The target is a DUF2179 domain-containing protein: MPIESLAISLFIFLLRVTNNVIGTVRIIVVSRGRRGWGFGLASLESLLFAYTAGHVITDLENLPKLAAYVLGFAVGGLVGVQVENRFVKAYECVTTITSRETAHKMALALRKAGHGVTEIMGEGAHGAVEELRIIVHRRDLPQVIRIIHAIKEDAFVTVEHSEFIRGGWIRAHRK

The starting binder is a nanobody (VHH): QVQLVESGGGLVQPGRSLRLSCAASGYDLSDYEVAWYRQAPGKQRELVASINSEGGTFYADSVKGRFTISRDNGKNTVYLQMNSLKPEDTAVYYCNVGQPDYWGQGTQVTVSS

Residues are numbered sequentially along each chain, not by an antibody scheme. All structures here are predicted, and every binding outcome is computed from them rather than measured.

The site is largely helical and polar. The target's Arg139, Asp140 and Gln143 meet the binder's CDR1 and CDR2 loops, while its Arg146 lies among binder residues Glu33, Ala35, Tyr37, Leu47 and Asn96.

## Design 1: A35V and S53Y

A35V in CDR1 with S53Y in CDR2 is predicted to strongly disfavor binding relative to the start. Binder Ala35 originally rests against target Arg146, and Ser53 hydrogen-bonds to target Arg139 and Asp140. Larger side chains may crowd these spots, but the variant has no reliable modelled placement to confirm it. Neither swap is kept.

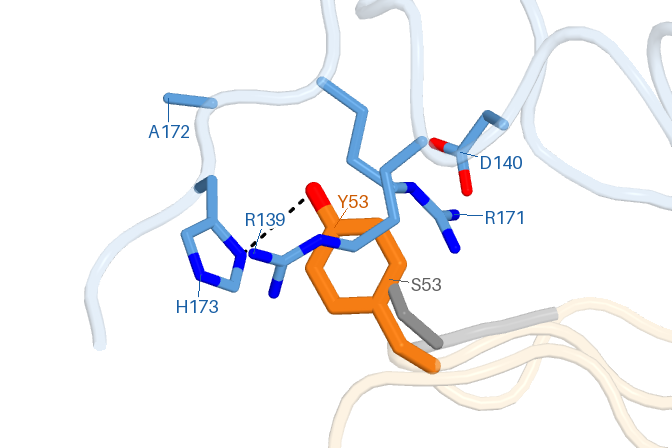
S53Y near target Arg139, Asp140 and Arg171, with the old side chain gray, the new one orange and target residues blue. Dashes in these pictures mark polar contacts in a single prediction; the text goes by what most predictions agree on, which may be fewer bonds.

## Design 2: Y32D and S53E

The Y32D, S53E variant looks, in prediction, like a far worse binder than the start. It replaces the CDR1 ring lying against target Arg139 and the serine bonded to target Asp140. Its own contacts are uncertain, though a glutamate so near that aspartate could be repelled.

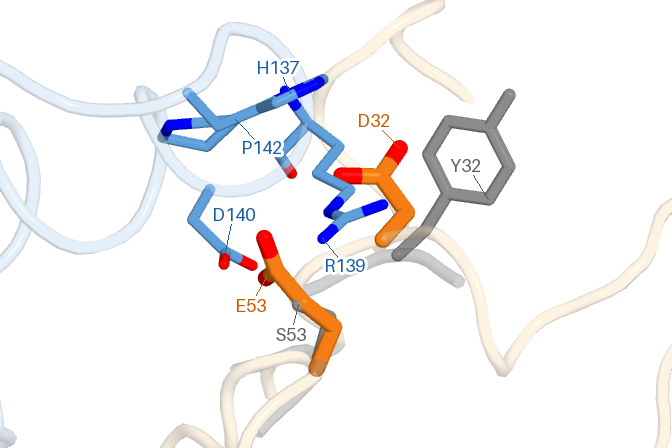
S53E and Y32D, overlaid on the earlier pose, near target Arg139 and Asp140.

## Design 3: I51Q and E54Q

The predicted affinity of the I51Q, E54Q variant comes out about even with the start. In CDR2, position 51 only grazes target Gln143 with either side chain. Gln54 leans on target Arg171, where Glu54 had no steady partner, but there is no net gain and the starting design stays.

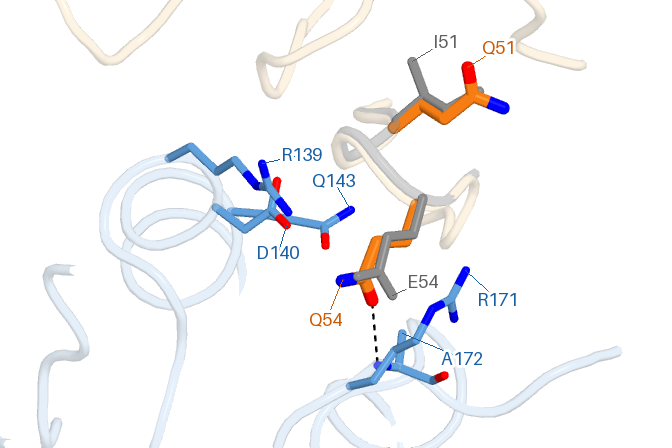
E54Q and I51Q near target Gln143 and Arg171, with the old binder overlaid on the new pose.

## Design 4: S50G and E54K

Following S50G and E54K in CDR2, modelled binding is greatly reduced, and the complex is poorly defined. Glycine lacks the hydroxyl with which binder Ser50 bonds to target Gln143, and it may loosen the backbone. The lysine's share cannot be separated out.

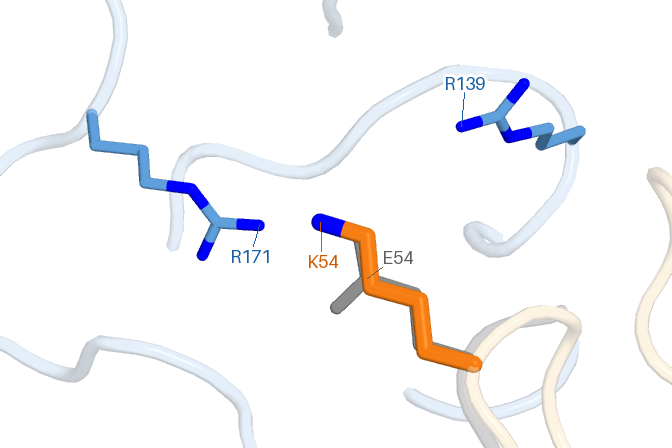
E54K, overlaid on the earlier pose, near target Arg139 and Arg171.

## Design 5: I51F and N52W

I51F with N52W in CDR2 is expected to weigh heavily against binding. Binder Ile51 is marginal to the interface, but Asn52 fits against target Asp140 and hydrogen-bonds to target Gln143 and the Ala113 backbone. No dependable arrangement emerges for the variant; tryptophan probably cannot reproduce the small amide's bonds in that space.

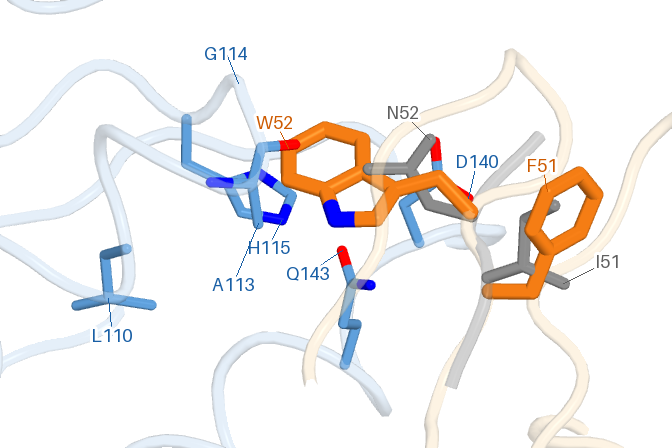
N52W and I51F, overlaid on the earlier pose, near target Ala113, Asp140 and Gln143.

## Design 6: D31Y and F58Y

The D31Y, F58Y variant is modelled as a far worse binder than the start, with no trustworthy placement. Asp31 in CDR1 originally just brushes target Arg139, while Phe58 in CDR2 covers target Ala109, Ile147 and Ala150. A hydroxyl may be costly on that nonpolar patch, although the new ring at 31 could also be responsible.

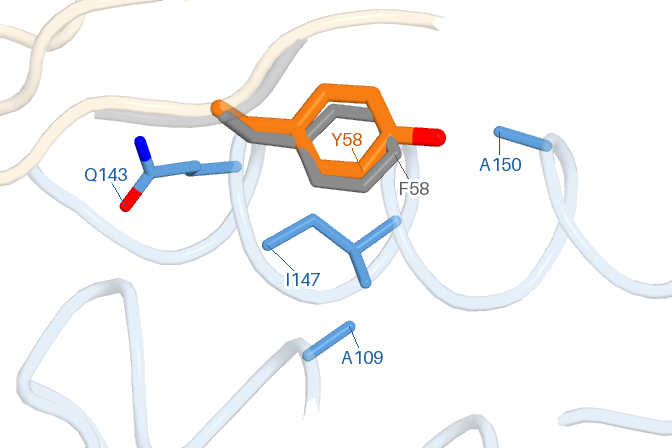
F58Y, overlaid on the earlier pose, near target Ala109, Ile147 and Ala150.

## Design 7: E54R and Q99Y

The computed affinity of the E54R, Q99Y variant comes out ahead of the start. Where Glu54 had no lasting contact, Arg54 forms a salt bridge with target Asp140 and hydrogen-bonds to target His115 and the Gly114 backbone. Binder Ser50 also gains a backbone hydrogen bond to target Gln143. In CDR3, Gln99 lay against target Arg138, whereas Tyr99 only skims target Pro142.

The contacts suggest that arginine helps by complementing the target's aspartate and offering several hydrogen-bond donors, but the swaps are not tested separately. Both carry forward into the best design so far.

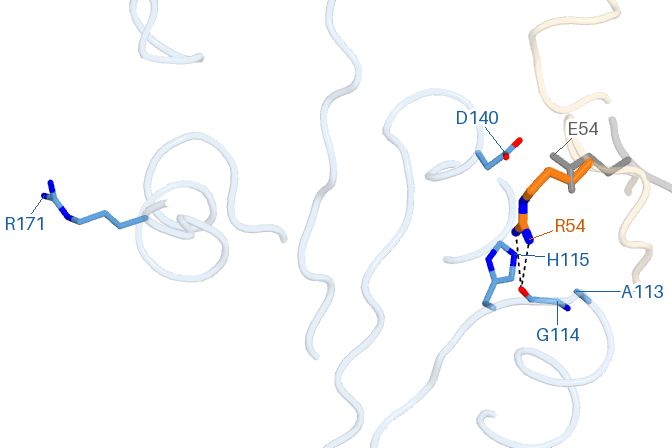
E54R near target Gly114, His115 and Asp140.

## Design 8: N96Y and Y99S

Following N96Y and Y99S in CDR3, predicted binding falls far below that of the best design so far. Binder Asn96 hydrogen-bonds to target Arg146, whereas Tyr96 merely rests against it. Position 99 grazes target Pro142 before and after. The lost bond is a plausible cause, though either swap may contribute.

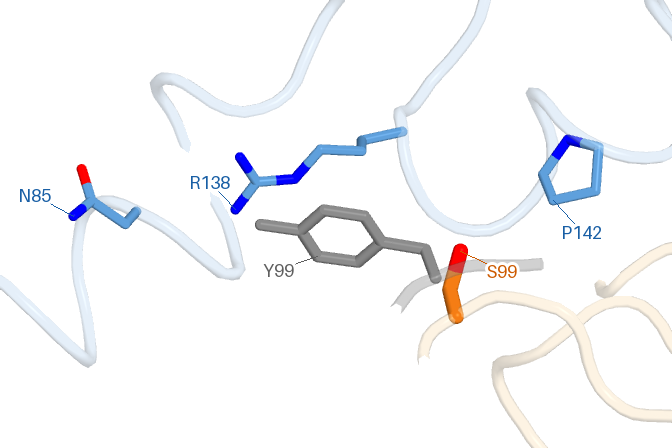
Y99S near target Arg138 and Pro142.

## Design 9: E33N and N96S

E33N in CDR1 with N96S in CDR3 strongly disfavors modelled binding and leaves the binder's placement uncertain. Both original residues hold target Arg146, Glu33 by a salt bridge and Asn96 by a hydrogen bond. Neutral asparagine cannot replace the charge, and serine may be too short to keep the bond.

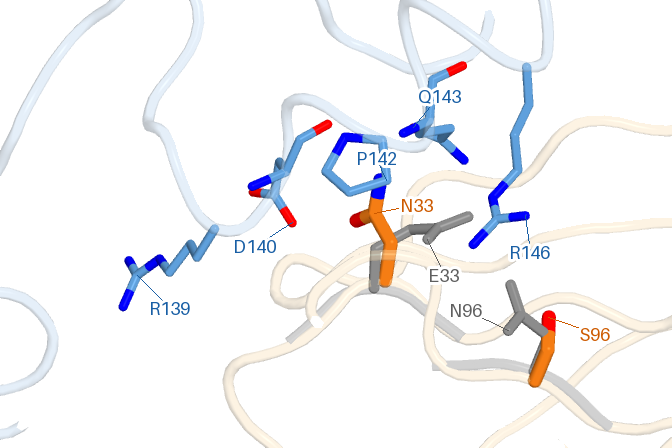
E33N and N96S, overlaid on the earlier pose, near target Pro142, Gln143 and Arg146.

## Design 10: G56R and N96Y

The G56R, N96Y variant is predicted to be a much poorer binder than the best design so far. Gly56 in CDR2 bonds through its backbone to target Gln143, a close approach that arginine might obstruct. Binder Asn96, a partner of target Arg146, is again replaced. The new complex is too uncertain to distinguish these effects.

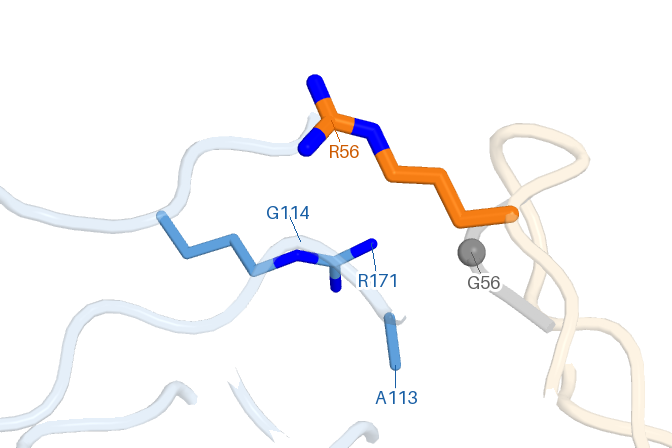
G56R near target Ala113, Gly114 and Arg171.

## Design 11: Y32D and G56S

The expected affinity of the Y32D, G56S variant comes out far behind the best design so far, without a well-defined complex. The binder gives up its ring against target Arg139 and its glycine beside target Gln143. Glycine allows backbone shapes that even serine finds costly, which may matter here.

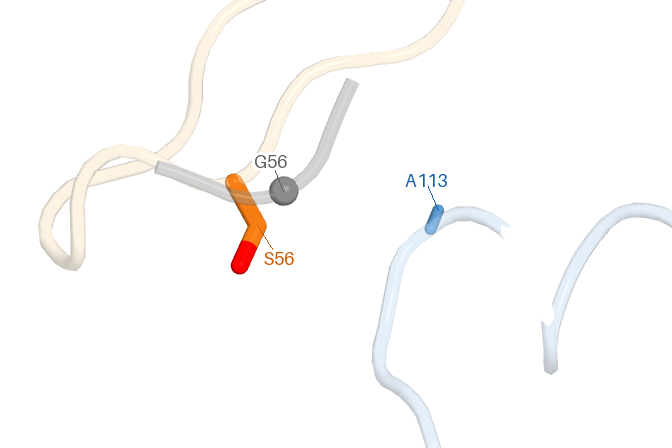
G56S near target Ala113.

## Design 12: D31N and S50Y

Following D31N and S50Y, computed binding is sharply reduced. Binder Asp31 hardly reaches target Arg139, but Ser50 holds target Gln143 through both backbone and side chain. Tyrosine may be too large for that role, although the variant's contacts cannot be read reliably.

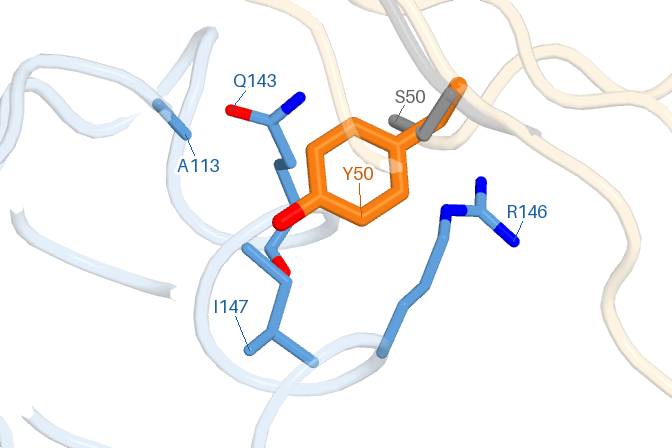
S50Y, overlaid on the earlier pose, near target Gln143, Arg146 and Ile147.

## Design 13: S50Y and R54N

S50Y with R54N in CDR2 is predicted to disfavor binding heavily, and no convincing placement appears. Besides losing the serine that bonds to target Gln143, the binder loses the charge that pairs with target Asp140. The shorter asparagine may also fail to reach target Gly114 and His115.

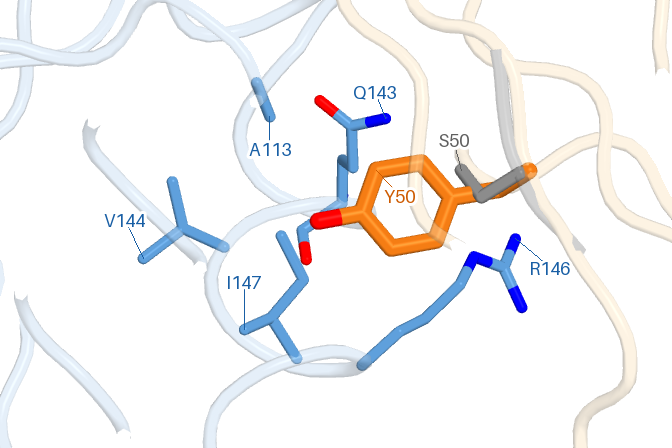
S50Y, overlaid on the earlier pose, near target Gln143, Val144 and Arg146.

## Design 14: Y32D and P100Y

The Y32D, P100Y variant looks, in prediction, like a better binder than the best design so far. Asp32 replaces ring packing with a salt bridge to target Arg139. In CDR3, Tyr100 brushes that arginine, where proline had no steady contact. Binder Tyr27 gains a hydrogen bond to it and Tyr99 settles against it, while Phe58 loses touch with target Ala109.

Surrounding the arginine more fully may explain the gain, though neither swap can claim it alone. Y32D also appears in designs 2 and 11, so its partner swaps seem to matter. Both Y32D and P100Y carry forward.

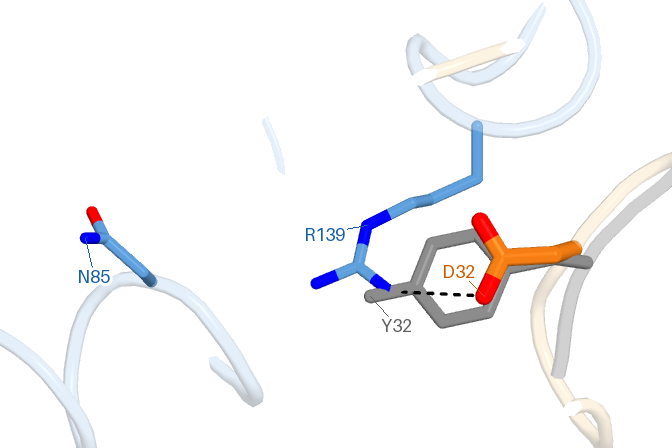
Y32D near target Asn85 and Arg139.

## Design 15: D32P and Y99T

The modelled affinity of the D32P, Y99T variant comes out behind the best design so far. Pro32 only grazes target Arg139, losing the salt bridge, and binder Tyr27 loses its hydrogen bond there too. Tyr99 lay against target Arg138 and Arg139, whereas Thr99 scarcely meets target Pro142. Binder Ser53 and Phe58 regain packing with target Arg139 and Ala109 respectively, apparently too little to compensate.

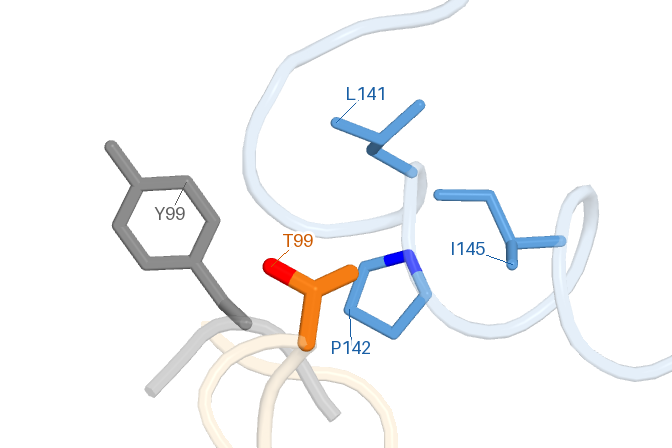
Y99T near target Leu141, Pro142 and Ile145, with the old binder overlaid on the new pose.

## Design 16: S50H and T57P

Following S50H and T57P in CDR2, predicted binding is greatly reduced. His50 keeps serine's hydrogen bonds and adds packing against target Gln143, Arg146 and Ile147, and binder Asp32 adds packing against target Arg139. Position 57 skims target Ala113 and Gln143 either way. However, binder Ala35 loses contact with target Arg146, and Arg54 its bond to target His115.

These mixed changes do not readily explain so large a drop. Histidine may crowd the interface, or proline may strain the backbone. Neither swap is kept.

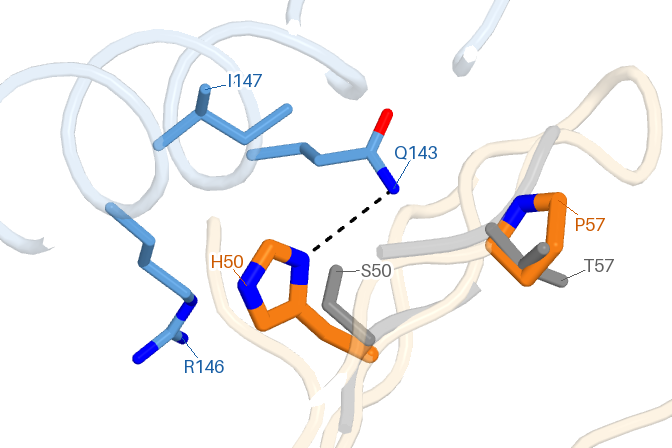
S50H and T57P near target Gln143, Arg146 and Ile147.

## What this target wants

The best design overall is design 14, carrying Y32D, E54R, Q99Y and P100Y: QVQLVESGGGLVQPGRSLRLSCAASGYDLSDDEVAWYRQAPGKQRELVASINSRGGTFYADSVKGRFTISRDNGKNTVYLQMNSLKPEDTAVYYCNVGYYDYWGQGTQVTVSS

It is predicted to bind far better than the start, and its interface is modelled with confidence.

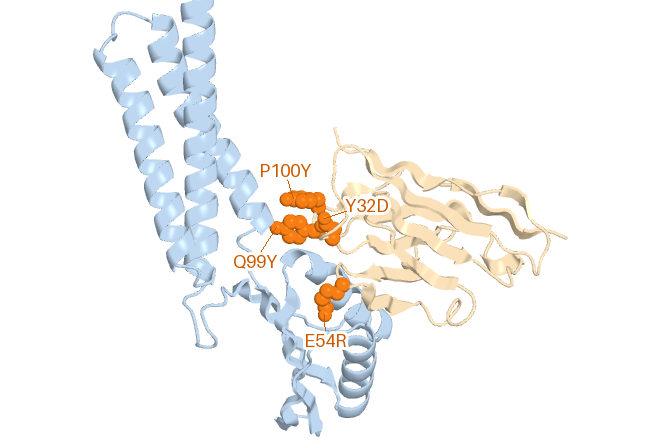
The final complex, with the target pale blue, the binder pale orange and the side chains changed by Y32D, E54R, Q99Y and P100Y as orange spheres.

The predictions favor matching the site's main charges and surrounding them with hydrogen bonds and packing. Target Arg139 takes an acid at binder position 32, supported by Tyr27, Tyr99 and, lightly, Tyr100. Target Asp140 takes an arginine at binder position 54, long enough to reach the target's Gly114 and His115 loop. Target Arg146 takes the binder's acidic Glu33, hydrogen bonds from Tyr37 and Asn96, and nonpolar contact from Ala35 and Leu47.

Around target Asp140 and Gln143, the predictions favor keeping the binder's small Ser50, Asn52, Ser53 and Gly56 as hydrogen-bond partners, with Phe58 on the neighboring nonpolar patch. They disfavor designs that enlarge those residues, remove the serine hydroxyl at 50, or strip partners from target Arg139 or Arg146. Because every swap comes in a pair, these preferences at single positions remain inferences.